Tuning a minibinder against adenylate kinase

A bulky tryptophan, set in a helix beside the edge of a β-sheet, is the most distinctive residue at this site on adenylate kinase from Betaproteobacteria. All structures and outcomes here are computed predictions, and none has been tested by experiment.

Target: MRVLVTGAAGSGTSTLGEALAQRWGVRFLEADAYFWLPTQPPFSAKREPAERKALLVQALEGHGSSVVAGSVIAWGPEIEDTFDLVVFLYVSTEVRLQRLKQREETLFGQANPAFLEWASQYDAGPPEGRSLAKHNAWLAARQCPVVRLVGDHPVTELLSRLVGPLSHTSFGMG

Starting binder, 64 residues: LDDGEIDVVIPPSQPVFREGEIYYIEIPSSEPNSNEVITIYFIIRKDKKGELRKRVLGILLSKR

A model of the two together, with the target as the first chain:
């Protein structure tokens, strides 16, 4: 079983993805851990496309079921078409920027203005990187089920809904 | 799209959905020799335009 949790930066994909993986007892994988070389500072040098694909394919094949968080658009069909379920998170630009600013201040003491500027462009969508238009087109091309979770709800509220007591008790424990 | 909607292709033989009722779909693993199934629970709600939409209640991973 392979599940992707995807969306814009600051939408909560890693937090939700990690919680789902923990709840299900499966591997959690960050797409950005394969996209970027492990530099200091982080997010400075891209891994070669063929290498990041090969490493993620190997990780998915080696350990049974997985949850992957992040974007895999344009990684190639071996990755893009491997998922049994895609979960897409949409959160307003205002809320995403607030979350990203708080996270950056916690991790680095201040928020990077260039990063926040880049993240602010998701809904309007430059041709490069992650944009809402690119994500919508990519989701529409999926052959697997897509679950869209739209709203400015805290990630803790999404977790309570998706993995809470209701998802345990009422609907066919296998 | 409204909050928590499922954008999924459902087979044409599915029953008529009714507002306020709870349904599920099962997604078997595509992996060979896997017995894993994802079950998605949803409730039928009217959106702001009065159209029926699927609102996700939970996503379970289980074995058969």
């Amino acid at each position: 079983m392979r599940v992707l949790v995807t969306g814009a930066a600051g939408s909560g994909t890693s937090t939700l993805g990690e919680a789902l993986a923990q709840r299900w007892g499966v591997r959690f994988l960050e797409a950005d851990a394969y996209f970027w070389l492990p530099t200091q500072p982080p997010f400075s040098a891209k891994r070669e496309p063929a290498e990041r694909k090969a490493l993620l394919v190997q990780a998915l094949e080696g350990h049974g079921s997985s949850v992957v968080a992040g974007s895999v658009i344009a990684w190639g069909p071996e990755i893009e078409d491997t998922f049994d379920l895609v979960v897409f998170l949409y959160v307003s630009t205002e809320v995403r920027l607030q979350r990203l600013k708080q996270r950056e201040e916690t991790l680095f003491g201040q928020a990077n203005p260039a990063f926040l500027e880049w993240a602010s462009q998701y809904d309007a969508g430059p041709p490069e990187g992650r944009s809402l238009a690119k994500h919508n087109a990519w989701l529409a091309a999926r052959q697997c089920p897509v679950v869209r979770l739209v709203g400015d709800h805290p990630v803790t509220e999404l977790l309570s809904r998706l993995v809470g007591p209701l998802s345990h008790t009422s609907f066919g424990m296998g | 799209l409204d909050d928590g909607e499922i954008d999924v292709v459902i087979p044409p033989s599915q029953p008529v959905f009714r507002e306020g009722e709870i349904y599920y779909i099962e997604i078997p693993s595509s992996e060979p020799n896997s017995n894993e199934v994802i079950t998605i629970y949803f409730i039928i709600r009217k959106d702001k335009k009065g159209e029926l939409r699927k609102r996700v209640l939970g996503i379970l991973l289980s074995k058969r």

The binder's first strand pairs with the target strand carrying Val146 and Arg148, while its last strand lies against target Trp24 and Leu162. Every mutation is in the binder, and each mutant is compared with the current lead, initially this starting design.

1. Loop residue Ser29 rests on target Met1 and hydrogen-bonds to its backbone. Is S29N a predicted gain, a loss or neither? A loss. Asn29 keeps the packing but not the hydrogen bond, suggesting that the short hydroxyl side chain has the better geometry.

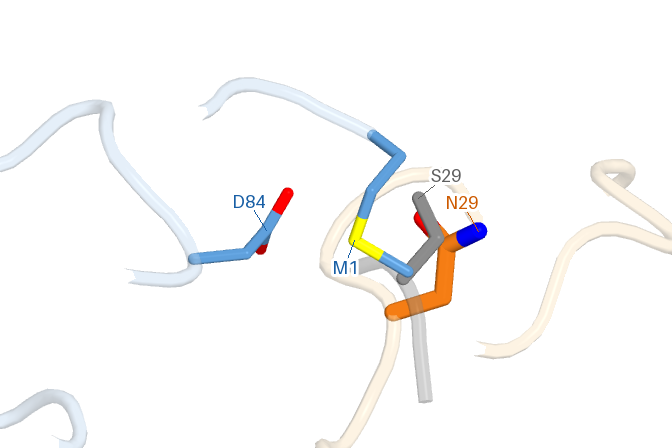
S29N near target Met1 and Asp84, with the old side chain gray, the new one orange and target residues blue. Dashes in these pictures mark polar contacts in a single prediction; the discussion ignores those that don't recur across predictions.

2. L1F enlarges the binder's first residue, which only grazes target Val150. Is a colleague right that its predicted binding is weaker? No, the prediction is comparable. Phe1 finds no lasting contact, so the ring seems to add nothing.

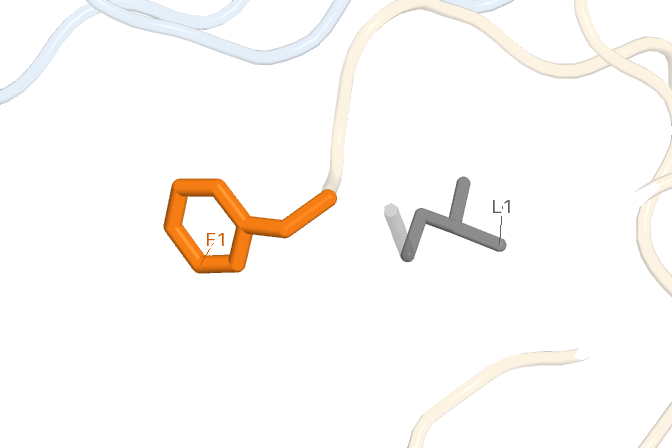
L1F, with the old binder overlaid on the new pose and no target residue close enough to draw.

3. E5M and I59H alter two strands. Glu5 pairs through its backbone with target Arg148; Ile59 packs against target Trp24 and Leu162 and shares a backbone hydrogen bond with the latter. Is this mutant expected to bind less well? Yes, predicted binding is far weaker, and no reliable pose emerges. Polar histidine may suit that greasy patch poorly, but the two effects cannot be separated.

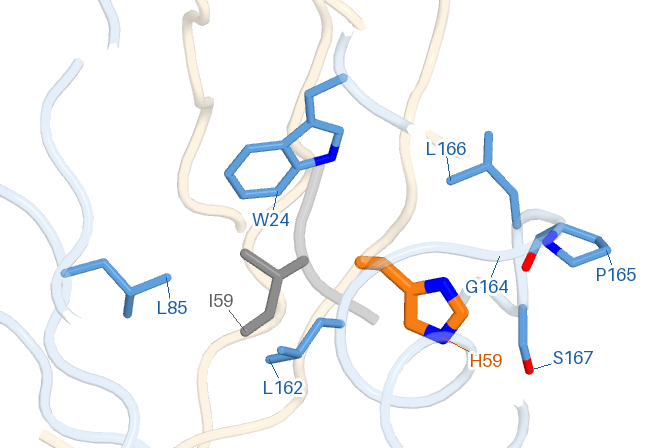
I59H among target Trp24, Leu85, Leu162 and Leu166.

4. D7Y replaces a strand residue that forms a salt bridge with target Arg148 and a backbone bond with target Val146, while S29Y replaces the serine on target Met1. What word describes the predicted effect? Collapse. The mutant cannot be placed with confidence. Either large ring could disrupt the contacts of the small polar residue it replaces.

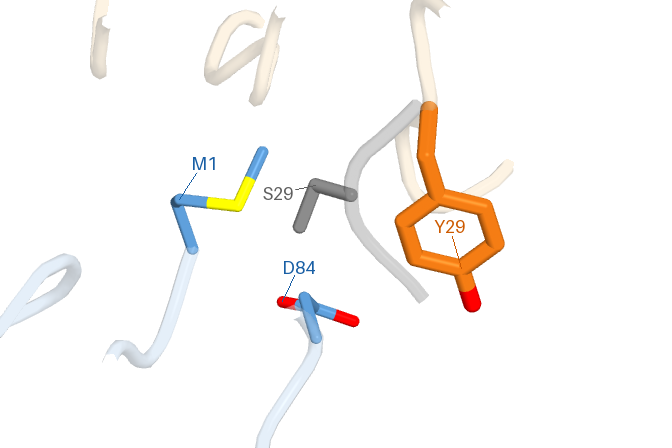
S29Y near target Met1 and Asp84, with the mutant overlaid on the earlier pose.

5. E31Q neutralizes a loop residue that bonds to the backbone of target Met1 and forms a salt bridge with target Arg2. L57T changes a strand residue brushing target Arg161, Leu162 and Leu166. Does the modelled fit improve? Yes, and this mutant becomes the current lead. Gln31 hydrogen-bonds to the backbones of target Met1 and Gly64, while Thr57 stays peripheral. An amide can donate hydrogen bonds as a carboxylate cannot, which may help, but neither mutation is tested alone.

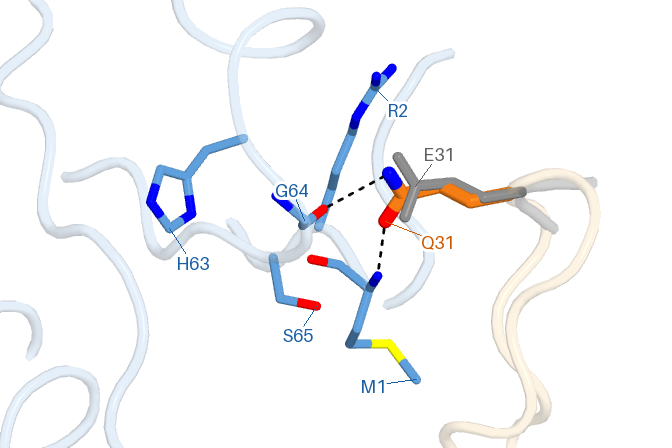
E31Q beside target Met1, Arg2, Gly64 and Ser65.

6. F17Y changes a strand residue with no stable target contact, and Y23N one that skims target Phe171 and Met173. Is the prediction a gain, a loss or no change? A loss. Neither new residue holds the target, and the binder's Tyr24 leaves target Phe171 and Gly172. Removing an aromatic ring may unsettle the binder's sheet, though either mutation could be responsible.

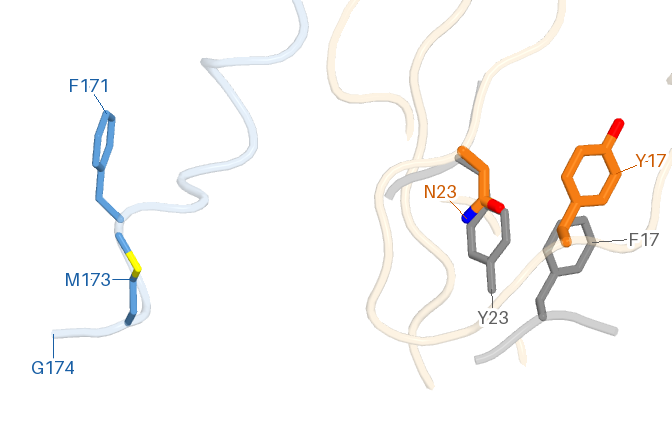
Y23N and F17Y, with target Phe171, Met173 and Gly174.

7. L60T shrinks a last-strand residue lightly touching target Trp24 and Leu162. A colleague expects poorer binding; does the prediction agree? No, computed binding stays similar. Thr60 just reaches target Trp24 and Val163, so this side chain probably bears little load.

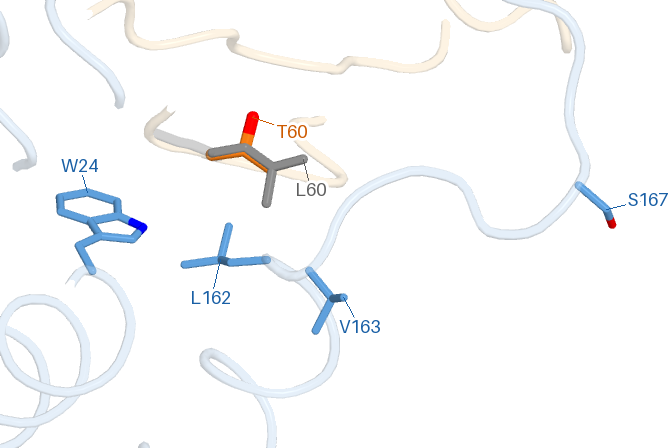
L60T near target Trp24, Leu162, Val163 and Ser167.

8. In the current lead, Glu5 no longer holds a steady target contact. Should we expect E5H to bind less well? No, it is predicted to bind about equally well. His5 only brushes target Leu149 and Val150, apparently too lightly to matter.

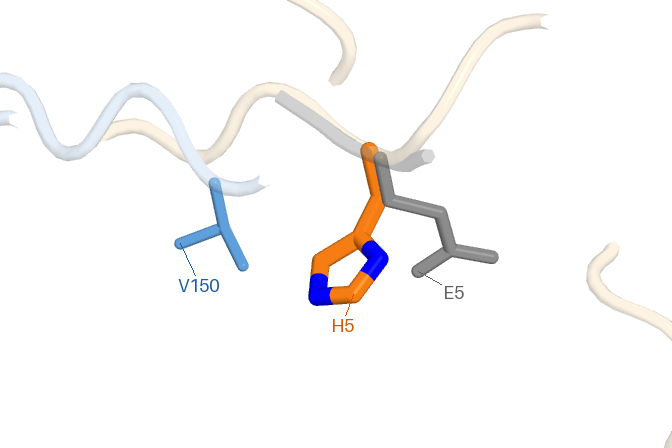
E5H beside target Val150.

9. Strand residue Ile22 makes a backbone hydrogen bond with target Phe171. What is the computed effect of I22M? Negligible. Met22 keeps that bond and packs against target Pro165 and His168, but the binder's Ile59 loses its backbone bond to target Leu162. The changes may cancel, and the current lead stays.

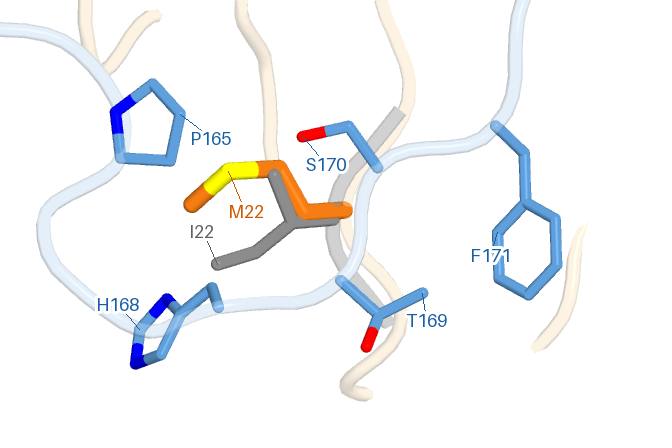
I22M near target Pro165, His168 and Phe171.

10. Asp2, in the binder's opening loop, sits at the fringe of target Val150. Does D2W improve the predicted fit? No, it is essentially unchanged. Trp2 makes the same faint contact, and a large hydrophobic ring presumably offers little unless it is buried.

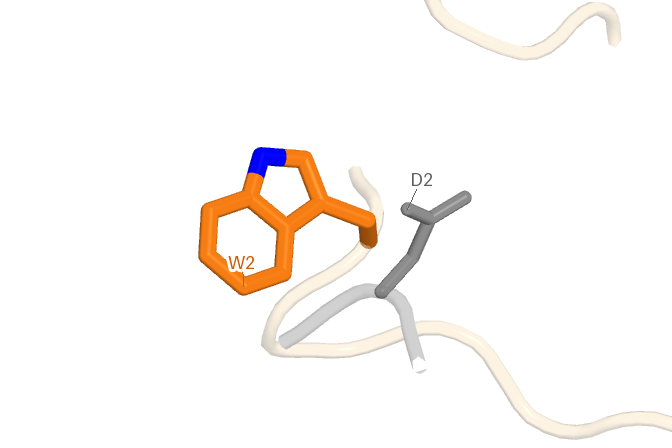
D2W, with no target residue close enough to draw.

11. Loop residue Pro15 grazes target Met173. Does P15L bring a computed gain, a loss or neither? Neither. Leu15 packs against that methionine, but the Ile59 backbone bond again disappears. Extra contact with the target's tail seems to buy little.

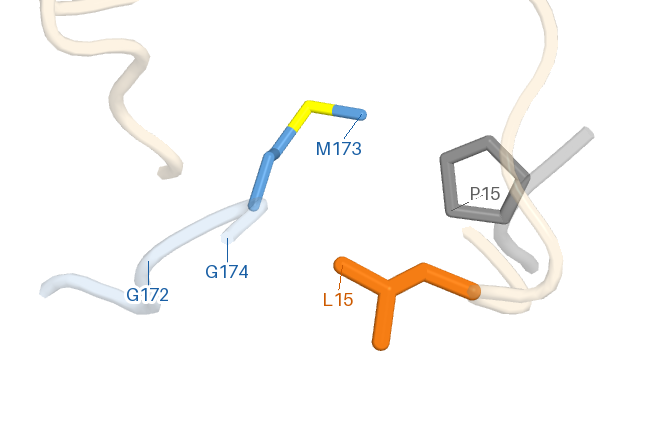
P15L beside target Gly172, Met173 and Gly174.

12. S30Y replaces a loop serine that hydrogen-bonds to target Asp84 through both backbone and side chain. I59N replaces the isoleucine on target Trp24 and Leu162. Is it true, as a colleague thinks, that predicted binding falls? Yes, by a wide margin. The binder shifts, Tyr30 bonds through its backbone to target Ser65, and Asn59 loses its hold. Two likely anchors go at once, so the blame cannot be divided.

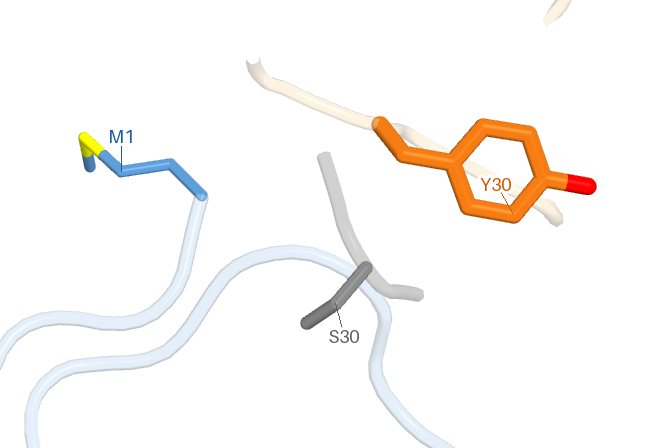
S30Y near target Met1, with the old binder overlaid on the new pose.

13. I25F enlarges a strand residue skimming target Met173, and Q31E restores glutamate where glutamine bonds to target Met1 and Gly64. Would one anticipate a drop in modelled binding? No, comparable binding is predicted. In a shifted pose, Phe25 packs against target Met173 and Glu31 regains the salt bridge with target Arg2. Either the mutations offset each other or glutamine is not essential.

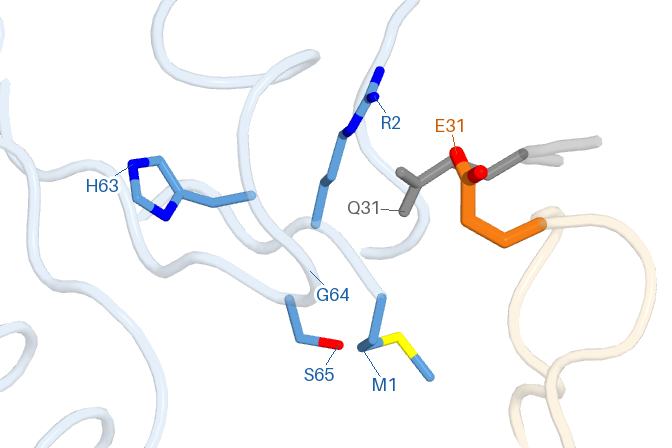
Q31E beside target Met1, Arg2, Gly64 and Ser65.

14. Q31Y replaces that same glutamine, and Y41H changes a strand residue resting on target Ser170. Which word sums up the predicted effect? Decline. Tyr31 packs against and hydrogen-bonds to target Arg2, while His41 adds a hydrogen bond to target Ser170. Losing the bonds to target Met1 and Gly64 may cost more than these return, though neither mutation is isolated.

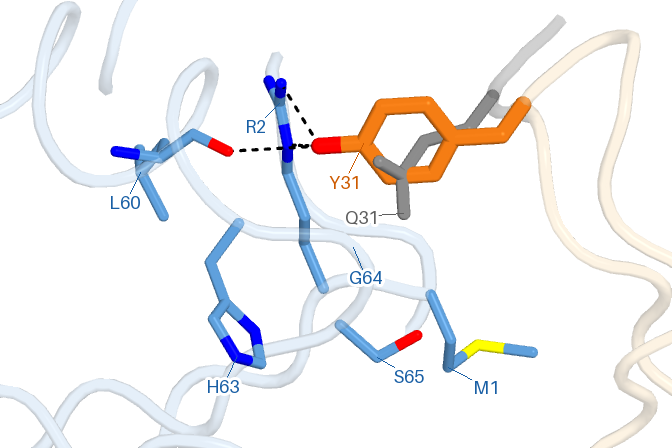
Q31Y among target Met1, Arg2, His63, Gly64 and Ser65.

15. E21R reverses the charge of a loop residue with no lasting target contact. Does the modelled interface improve? Yes, and E21R joins E31Q and L57T in the current lead. Arg21 makes no steady contact either, so the effect seems indirect and its cause is unclear. The pose shifts: binder Ile6, Val8 and Pro11 now pack against target Leu162, Val147 and Gln143, respectively, while several contacts with the target's tail vanish.

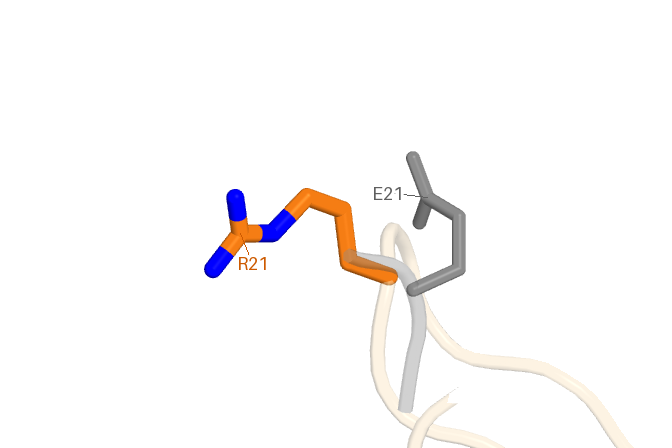
E21R, with the old binder overlaid on the new pose and no target residue close enough to draw.

16. Val56, in the last strand, only brushes target Leu162. Is V56W a predicted gain, a loss or neither? A large loss. Trp56 packs against target Leu149 and Leu162, but binder Ile6, Pro11 and Ile59 each lose a contact. The ring probably wedges into space that the first strand needs.

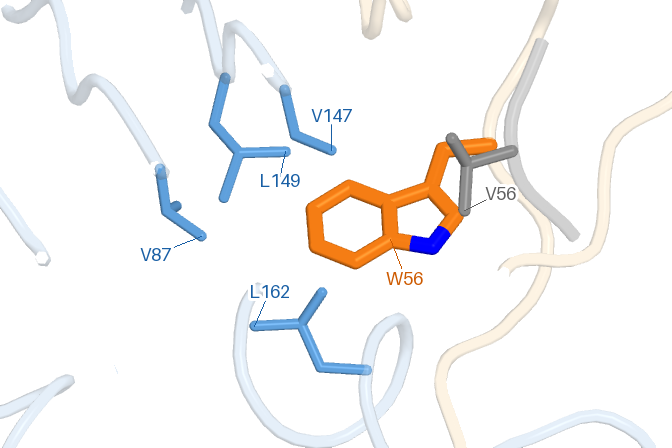
V56W among target Val87, Val147, Leu149 and Leu162.

17. Asp7 now pairs through its backbone with target Arg148, and D7E lengthens it by one carbon. A colleague expects computed binding to weaken; is that the prediction? Yes, predicted binding is much weaker. Glu7 keeps the backbone bond and adds packing and a salt bridge with that arginine, yet binder Ile6 leaves target Arg161 and Leu162, and Pro11 leaves target Gln143. The new pairing may pull the strand out of position.

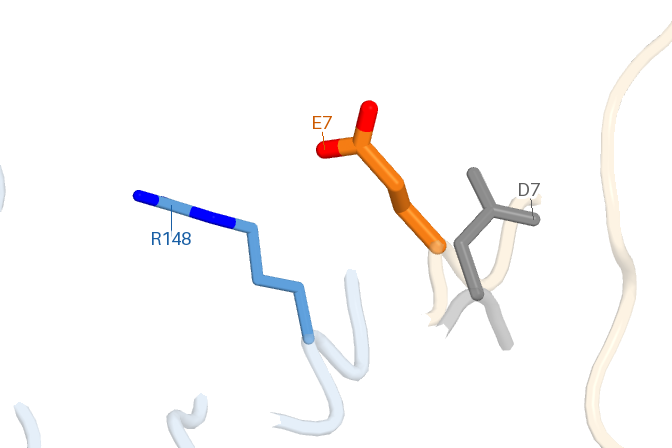
D7E beside target Arg148.

The best design is mutant 15, carrying E21R, E31Q and L57T. It has a confidently modelled interface and is predicted to bind far better than the start.

Final binder: LDDGEIDVVIPPSQPVFREGRIYYIEIPSSQPNSNEVITIYFIIRKDKKGELRKRVTGILLSKR

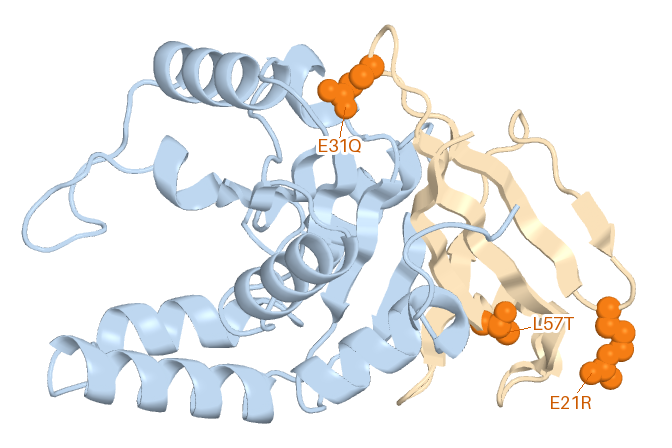
The final complex, with the target pale blue, the binder pale orange and the mutated side chains as orange spheres.

The predictions favor a binder that extends the target's sheet, with binder Asp7 and Val9 pairing through their backbones with target Arg148 and Val146. Around that strand they favor moderately sized hydrophobic side chains: binder Ile6 and Val8 on target Leu149, Leu162 and Val147, Pro11 on target Pro145, and Ile38, Ile40, Ile59 and Leu61 across target Met1, Trp24, Leu85 and Leu162. The binder's loop is best served by small hydrogen-bonding residues, Ser29 on target Met1 and Ser30 on target Asp84, with glutamine or possibly glutamate at 31. Arginine is preferred to glutamate at 21, although it has no direct partner.

The predictions argue against bulk at binder position 56, a longer side chain at 7 and asparagine at 29. Polar residues at 59 and tyrosine at 29–31 also look unfavorable, though they appear only in double mutants. Adding bulk at the binder's N-terminus or contacts with the target's tail brings no clear computed benefit, and a new contact is worth judging by what it displaces.